# Nanobody variants against a putative transposase

Target, a putative transposase: MLKAFKYRLYPTKPQVKDLERILELCRQLYNAALQERRDAYKKAKKTISACEQNNYLPEIRAEIPEYNRIHSQVLQDVIKRVDLAFKGFFRRVKARGKAGYHRFKGKGRYDSFTFPQAGTTGAKLQKDGKRVLIYGIGSVKIKLHRPLEGRVKTATIKRKVSIGTSSLSVRWNPSLCLQARRPSA

Starting nanobody, numbered sequentially along the chain: QVQLVESGGGMVQPGGSLRLSCAASGFSYFLYYMSWVRRAPGKGPEWVSTISGFVRYTDYADSVKGRFTISRDNAKNTLYLQMNSLKPEDTALYYCAKSKYGGGGEYDYWGQGTQVTVSS

Structure prediction before any mutation:
């Protein structure tokens, strides 16, 4: 049984900048992969698979070195999100003969990234319980209001944006969501 | 700033060949599919060819199939169009076009074009 554990992160200003850049790179990849599938299907009725797109990820990282700062699991999850969106599209086509395509992600609308096999990689809670090591970012301050239980399976970093009451200001308020499975007794 | 700069146009005789290039900058080039569009004198734009950025899927207008080959070099941010067996009806201003972010099959940026003239 999986349980969700959500904790607030307190990144430094440079770490916020890095987190925002990862989200923007993931957004660009998401939209490019979605566009490619839509165009292949619309123009030629060709279905491009998640496997085909995942096979190009090493070449993308070689051609755009900035993607190397992003763990391969995170990029594979981007492609998985595209695949899930397109499965919903195909379900509607089968039921009606045609359907609207899933929407592209506007700026700021890609607000989380996920390590689907987090284990000891991606996002690792430090022994002091006060910091989490996030791949591509470093050690980020975390507040554990309750203990983490079980073995971590996935880790998602999610951005929340809030507007201050004294002026038009935006605060970056990220959280870490861990899905963990208790080991068998 | 997105910039697309076409080159390689010129005058050739029927049956000749040309290779067009498009230098791209100001965006994450390989993530976008790219197209060649041409405009013949007195006519509207005509789609010629498209290549996707991800799996490099290609497609061509019927009028150019077998004669034209689109390719891309994502490391150099460059799009190519190899044009063989050129005909007078291929005479046009050739544009490089970038896919619209989030718009399936639409374009948001073009270059100024490179002129191709096929005549004896």
């Amino acid at each position: 049984m999986l349980k969700a554990f959500k904790y607030r992160l307190y990144p430094t200003k440079p770490q916020v900048k890095d987190l925002e850049r990862i989200l923007e790179l993931c957004r660009q990849l998401y939209n490019a992969a979605l566009q490619e599938r839509r165009d292949a299907y619309k123009k030629a009725k060709k279905t491009i698979s998640a496997c085909e797109q995942n096979n190009y990820l090493p070449e993308i990282r070689a051609e755009i070195p900035e993607y190397n700062r992003i763990h391969s699991q995170v990029l594979q999850d981007v492609i998985k999100r595209v695949d899930l969106a397109f499965k919903g599209f195909f379900r509607r086509v089968k039921a009606r003969g045609k359907a609207g395509y899933h929407r592209f992600k506007g700026k700021g609308r890609y607000d989380s990234f996920t390590f689907p096999q987090a284990g000891t990689t991606g996002a690792k809670l430090q022994k002091d319980g006060k910091r989490v090591l996030i791949y591509g970012i470093g050690s980020v301050k975390i507040k554990l209001h309750r203990p983490l239980e079980g073995r971590v399976k996935t880790a998602t970093i999610k951005r929340k944006v809030s507007i201050g009451t004294s002026s038009l200001s935006v605060r970056w308020n990220p959280s870490l969501c861990l899905q963990a499975r208790r080991p068998s007794a | 700033q997105v910039q697309l700069v076409e080159s390689g146009g010129g005058m050739v005789q029927p049956g000749g060949s040309l290779r067009l290039s498009c230098a791209a900058s100001g965006f994450s080039y390989f993530l976008y599919y790219m197209s060649w569009v041409r405009r013949a004198p007195g006519k509207g734009p005509e789609w010629v060819s498209t290549i996707s950025g991800f799996v490099r899927y290609t497609d061509y207008a019927d009028s150019v199939k077998g004669r034209f080959t689109i390719s891309r070099d994502n490391a150099k941010n460059t799009l190519y169009l190899q044009m063989n067996s050129l005909k007078p009806e291929d005479t046009a201003l050739y544009y490089c076009a970038k896919s619209k972010y989030g718009g399936g099959g639409e374009y948001d940026y073009w270059g100024q074009g490179t002129q191709v003239t096929v005549s004896s």

All structures here were computed, and every statement about binding is a prediction drawn from a modelled interface, not a measurement.

1. The first round tried V55G in the binder's CDR2. The valine lay against target E36, I48, E52 and Y56, and its backbone hydrogen-bonded to E36 and Y56. The mutation was expected to reduce affinity, so the starting design stayed. The variant could not be placed reliably on the target, probably because glycine both removed the packing and loosened the loop.

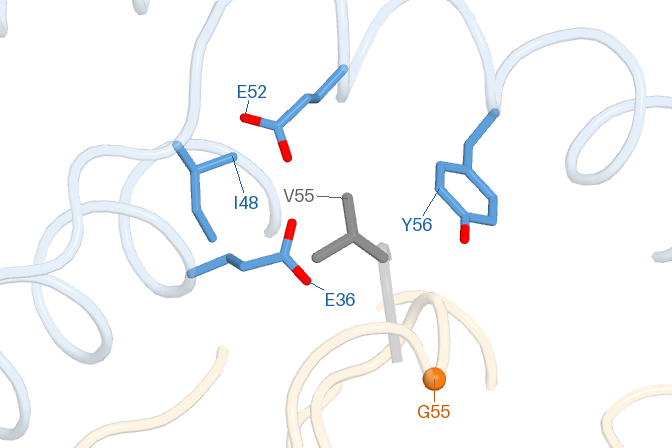
V55G laid onto the earlier design's pose, with the old side chain gray, the new residue orange and target E36, I48, E52 and Y56 blue. In every panel, a dashed line is a polar contact in that particular model; the discussion ignores those that don't recur across predictions.

2. V55T replaced the same valine, beside target E36 and Y56, with a polar residue of similar shape. Predicted affinity hardly moved, and valine was kept. Threonine still packed against both residues and added a side-chain hydrogen bond to E36, but lost target I48 and E52. Set beside the glycine result, this suggested that a branched side chain mattered more than a purely nonpolar one.

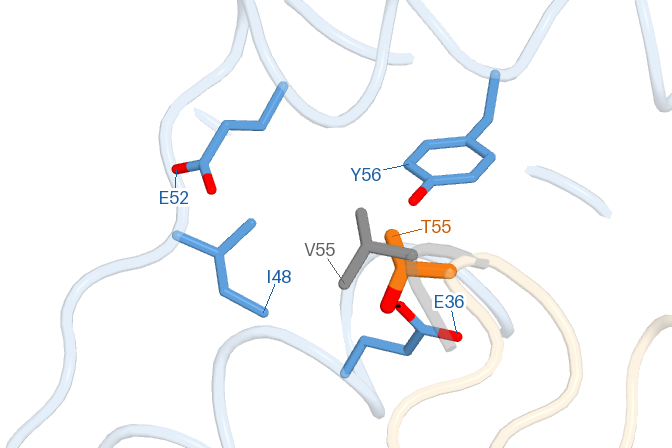
V55T with target E36, I48, E52 and Y56.

3. In CDR1, L31D changed a leucine that rested on target Q28 and A32, one helical turn apart. Affinity was expected to fall, and the model gave no dependable binding pose. Aspartate is shorter and costly to strip of water, so it was probably a poor match for this uncharged patch.

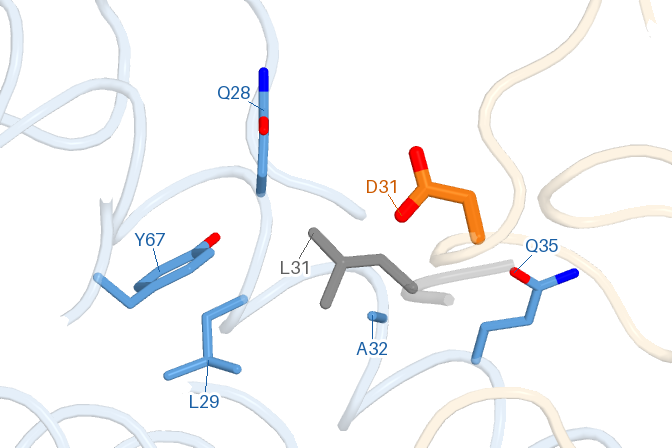
L31D with target Q28, L29, A32, Q35 and Y67.

4. Y101S shortened a CDR3 tyrosine that hydrogen-bonded to target R27 and N31 and leaned on N31. It was expected to leave affinity about the same and was not kept. Serine made no lasting contact, while binder Y33 moved its hydrogen bond from target D39 to the backbone of E36. Despite its contacts, the tyrosine at 101 apparently contributed little overall.

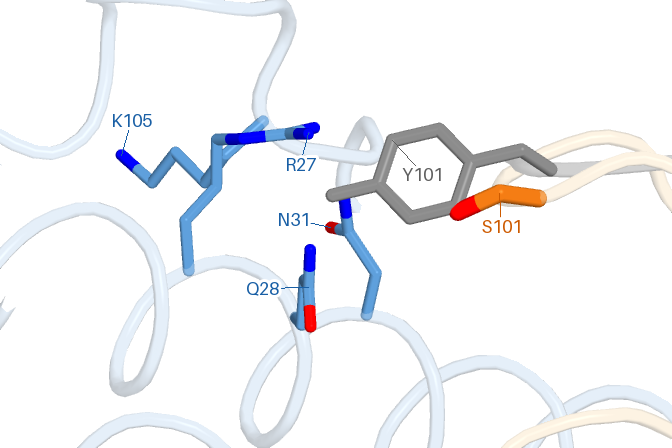
Y101S with target R27, Q28, N31 and K105.

5. R56E reversed the charge of a CDR2 arginine that formed salt bridges with target E59 and E63. The prediction was for reduced affinity. No convincing complex emerged, most likely because the mutation broke those bridges and set a carboxylate opposite an acidic stretch of helix.

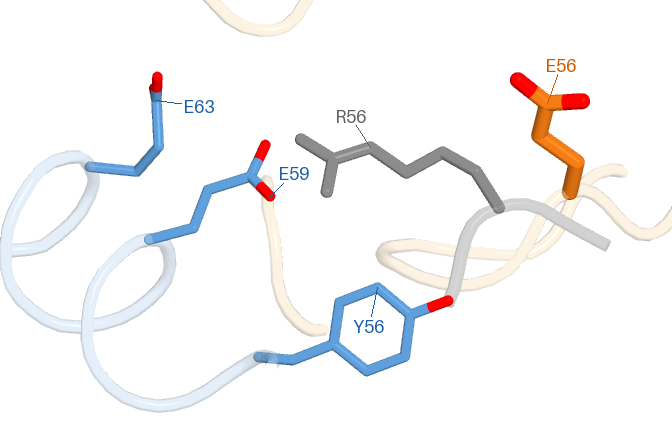
R56E with target Y56, E59 and E63.

6. G102V added a side chain to a CDR3 glycine that only grazed target R38 and F104. This was expected to lower affinity, and the variant's position on the target was uncertain. Such light contacts did not explain the loss. Valine may have crowded the interface or resisted a backbone conformation that glycine adopts easily.

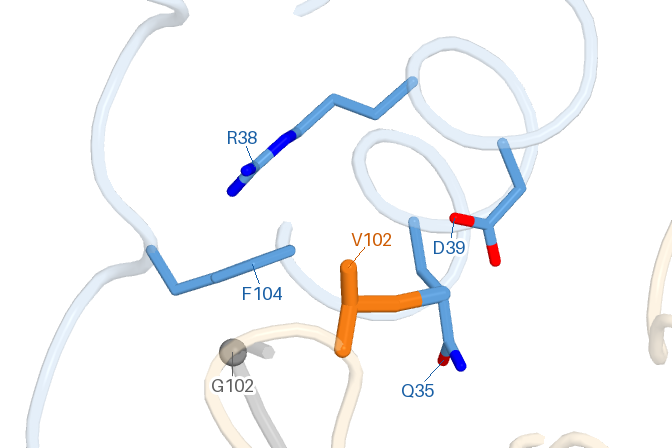
G102V with target Q35, R38, D39 and F104.

7. Next along the loop, G103L replaced a glycine that brushed target Q35 and F104. Weaker binding was predicted, leaving the starting sequence as the best design so far. Again there was no trustworthy pose. Together, these glycine mutations suggested that this part of CDR3 needed to stay small or flexible.

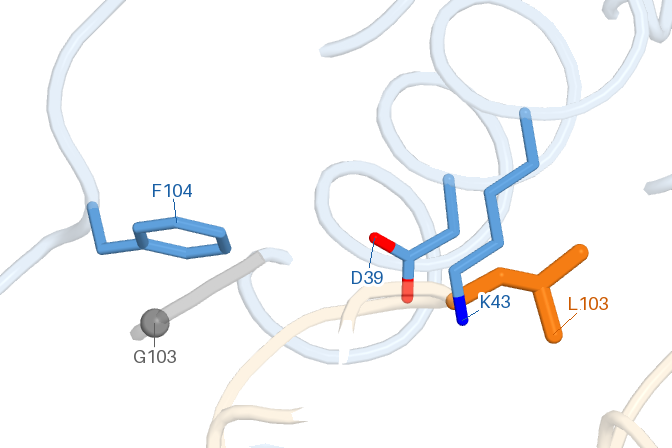
G103L laid onto the earlier design's pose, with target D39, K43 and F104.

8. Y101W put a larger ring in place of the binder tyrosine that bonded to target R27 and N31. Affinity was expected to hold steady, and the mutation was set aside. Tryptophan gave up those hydrogen bonds and lay against target A32, while binder Y33 changed partners as in round 4. Since serine had fared similarly, bulk alone did not seem to govern this position.

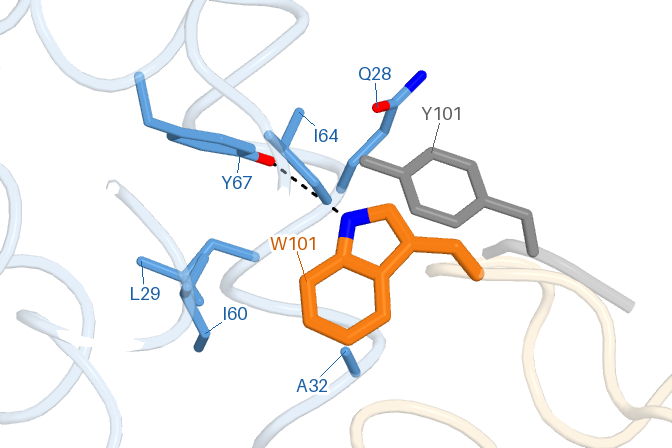
Y101W, with the old binder laid onto the new pose, near target Q28, L29, A32, I60, I64 and Y67.

9. F30I changed a CDR1 phenylalanine that sat on a hydrophobic patch formed by target I60, I64 and Y67. The mutation was expected to enhance affinity, and this variant became the best design so far. Isoleucine kept I60 and I64, left Y67, and reached target E59 and E63. Elsewhere, binder S28, F54 and Y57 gained contacts with target I64, A32 and A44, respectively, while binder N74 lost target E63 and binder Y101 lost its bond to target R27. The more compact side chain may have let the nanobody settle better against the helices.

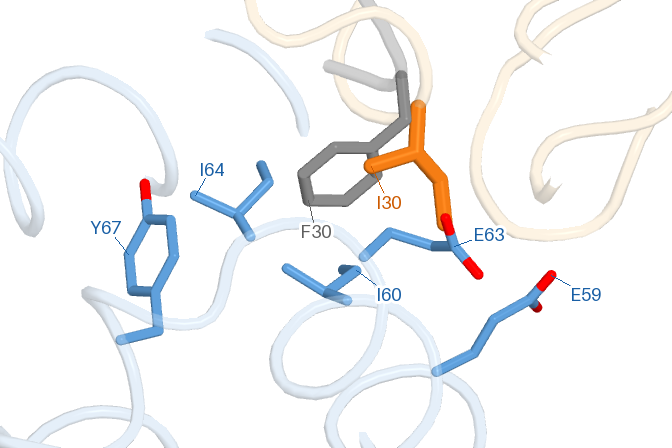
F30I with target E59, I60, E63, I64 and Y67.

10. With F30I in place, F54N replaced the CDR2 ring nestled among target L29, A32, A33, E36, Q53 and I60. Affinity was expected to drop, so phenylalanine stayed. Asparagine offered only a hydrogen bond to target E36. Binder S52 lost its own bond to that glutamate, and binder I30 lost target E59 and I60. A small amide probably could not fill this largely nonpolar pocket between the helices.

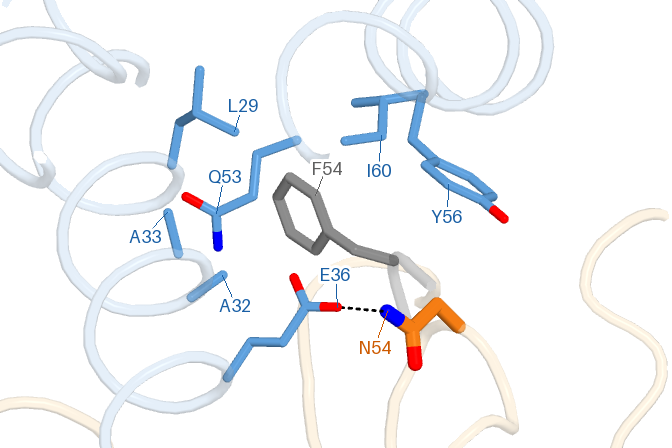
F54N with target L29, A32, A33, E36, Q53, Y56 and I60.

11. L31Y enlarged the binder leucine, which by now touched target I60 and I64 as well as Q28 and A32. It was expected to reduce affinity and was dropped. Tyrosine held only Q28 and A32, and neighbouring binder residues S28, I30 and Y33 also lost packing. With aspartate disfavored too, the site seemed to prefer a medium-sized aliphatic side chain able to reach both helices.

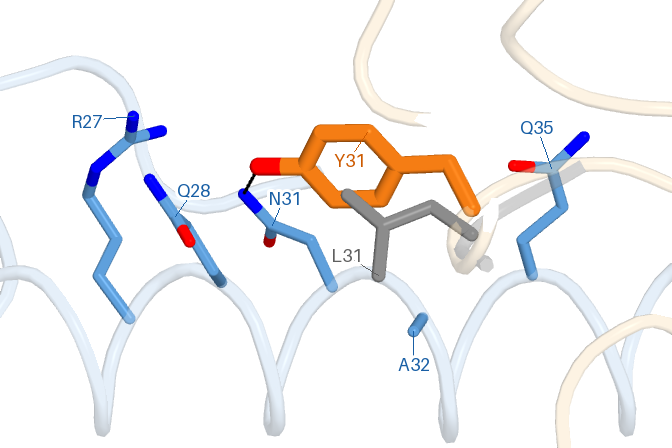
L31Y, with the old binder laid onto the new pose, near target R27, Q28, N31, A32 and Q35.

12. Y101Q exchanged the CDR3 tyrosine, which lay against target F104 in the best design so far, for a flexible amide. This was expected to enhance affinity greatly, and it was carried forward with F30I. Glutamine packed against target N31 and A32. It may have followed the helix more closely than either ring while reaching farther than serine, although serine and tryptophan were tried before F30I. The contacts alone did not explain so large a gain.

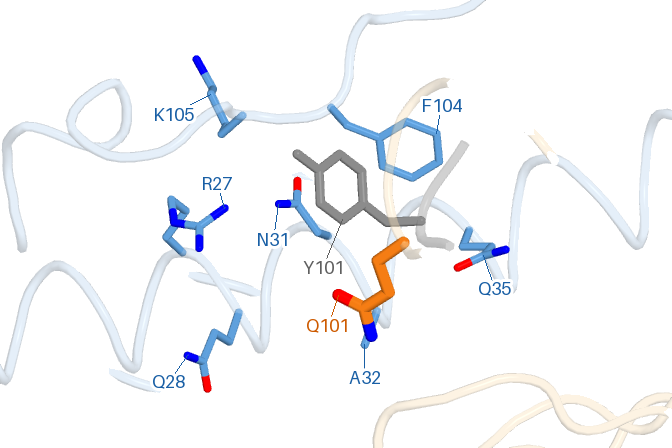
Y101Q with target R27, Q28, N31, A32, Q35, F104 and K105.

13. R56G removed the binder arginine, now paired with target E59. A large loss of affinity was predicted, and arginine was retained. The salt bridge vanished, and although the new glycine's backbone bonded to target E36, binder G53 and F54 lost their backbone bonds to it. Glycine probably let CDR2 rearrange, and both mutations at this position pointed to a need for positive charge.

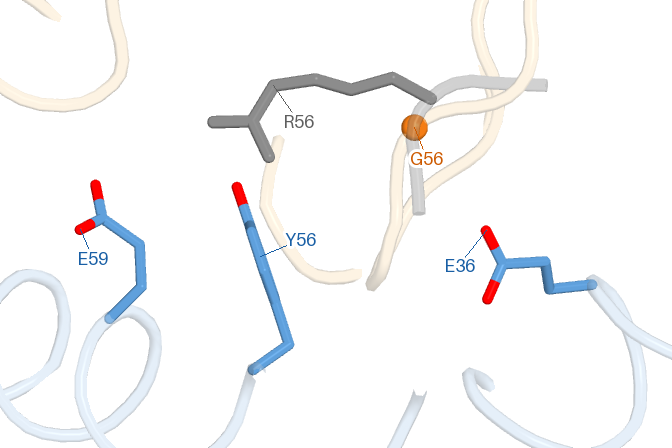
R56G with target E36, Y56 and E59.

14. Y57N altered a CDR2 tyrosine that rested on target A40 and A44. No real change in affinity was expected, and it was not adopted. Asparagine merely skimmed target A40 and I48, while binder Q101 and G102 gained hydrogen bonds to target Q28 and Q35, respectively. Either those bonds offset the lost packing or the ring had contributed little.

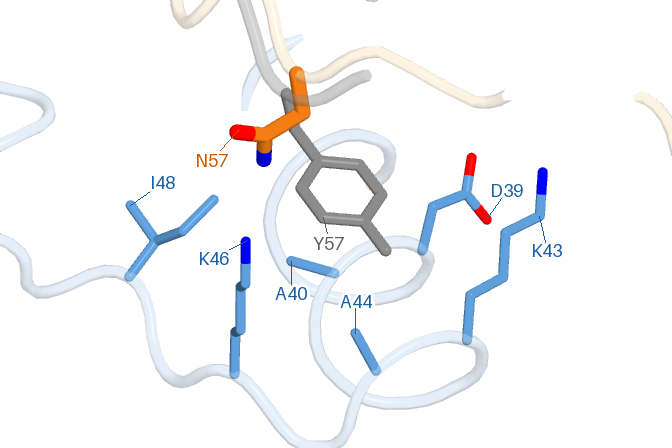
Y57N with target D39, A40, K43, A44, K46 and I48.

15. Y57T put a short, branched residue in place of the same ring over target A40 and A44. Predicted affinity was essentially unchanged, so tyrosine remained. Threonine found no stable partner and nothing was gained elsewhere, which favored the view that this position added little.

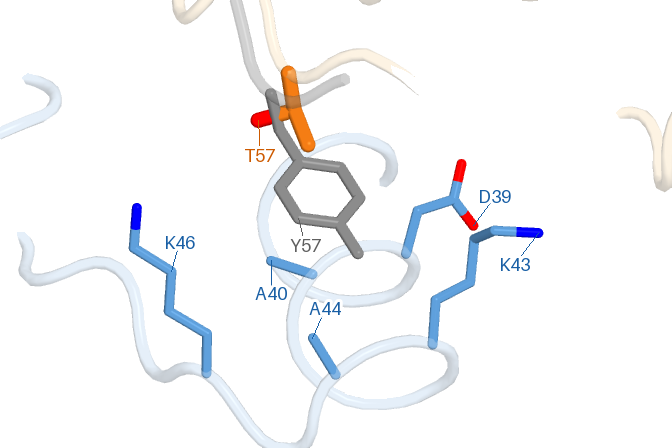
Y57T with target D39, A40, K43, A44 and K46.

16. F54R introduced a charge where the binder phenylalanine was surrounded by target A32, A33, E36, Q53, Y56 and I60. It was expected to reduce affinity sharply and was discarded. Arginine formed a salt bridge with target E36 but packed only against Y56, and binder G53 and V55 lost their backbone bonds to E36. As with asparagine, a polar link to the glutamate apparently could not make up for an unfilled pocket.

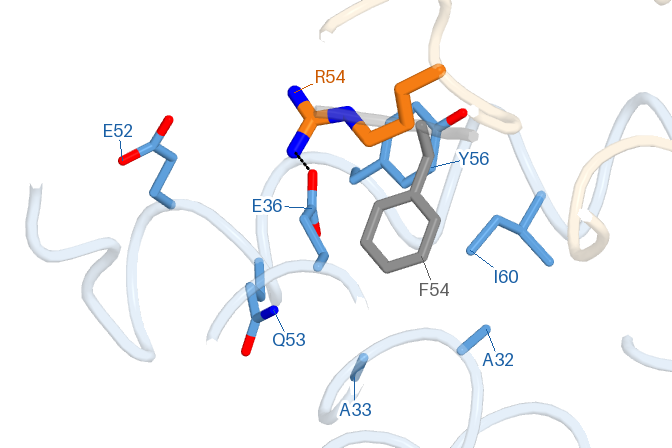
F54R with target A32, A33, E36, E52, Q53, Y56 and I60.

17. Y33T shortened a CDR1 tyrosine that lay along target Q35 and D39, hydrogen-bonding to the backbone of Q35 and to D39. Affinity was expected to rise, and the mutation joined F30I and Y101Q in the best design so far. Threonine kept a bond to D39 and engaged Q35 through both its backbone and its hydroxyl. Binder V55 also reached target Q53, and binder Q101 reached target F104. The shorter side chain may have allowed a closer approach while still satisfying these polar partners.

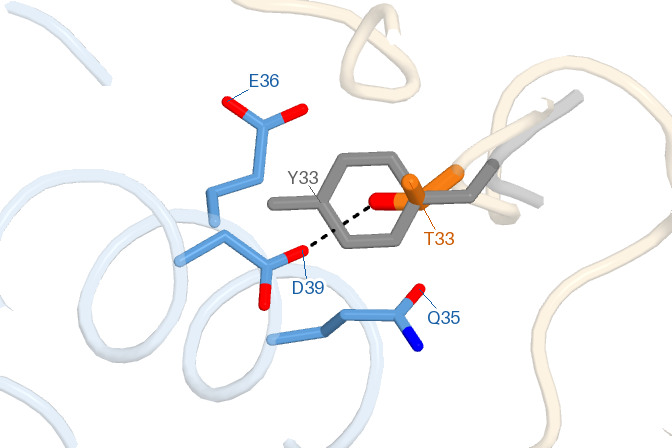
Y33T with target Q35, E36 and D39.

18. Q101Y restored tyrosine where the binder glutamine now touched target N31, Q35 and F104 and hydrogen-bonded to Q35. The reversal was expected to reduce affinity, so glutamine stayed. Tyrosine covered the same residues and target A32 as well, but made no hydrogen bond. A well-placed amide seemed to be worth more here than extra packing, in keeping with the preference seen in round 12.

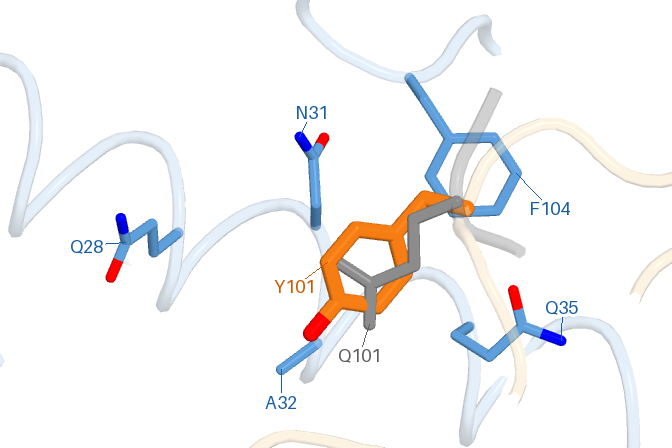
Q101Y with target Q28, N31, A32, Q35 and F104.

The best design overall carried F30I, Y33T and Y101Q, which together were expected to enhance affinity greatly over the start. Its sequence was: QVQLVESGGGMVQPGGSLRLSCAASGFSYILYTMSWVRRAPGKGPEWVSTISGFVRYTDYADSVKGRFTISRDNAKNTLYLQMNSLKPEDTALYYCAKSKQGGGGEYDYWGQGTQVTVSS

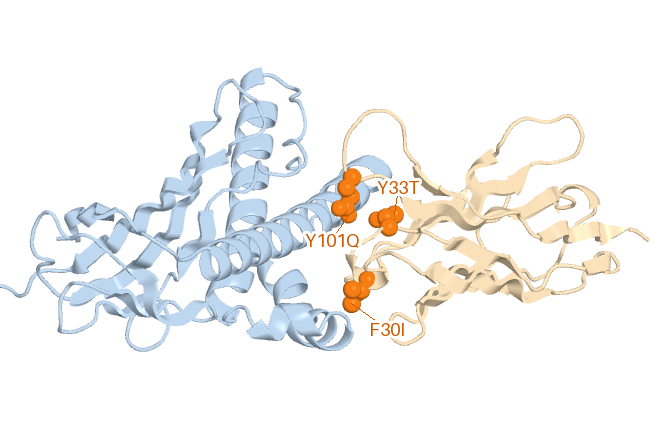
The whole final complex, with the target pale blue, the binder pale orange and the side chains changed by F30I, Y33T and Y101Q as orange spheres.

Against this target, the predictions favored a binder that filled the nonpolar surface between the helices with side chains of the right shape. That meant phenylalanine at binder position 54, leucine at 31, and isoleucine over phenylalanine at 30. They also favored a branched residue at 55, valine or threonine, in a CDR2 whose backbone hydrogen-bonded to target E36, and arginine at 56 facing target E59. Around target Q35, neutral polar residues did better than tyrosine, with threonine at binder position 33 and glutamine at 101. Position 57 tolerated both smaller residues tried.

The predictions argued against polar or charged replacements at binder position 54, an acid or a bulky ring at 31, loss of the positive charge at 56, glycine at 55, and bulky aliphatic side chains in place of the glycines at 102 and 103.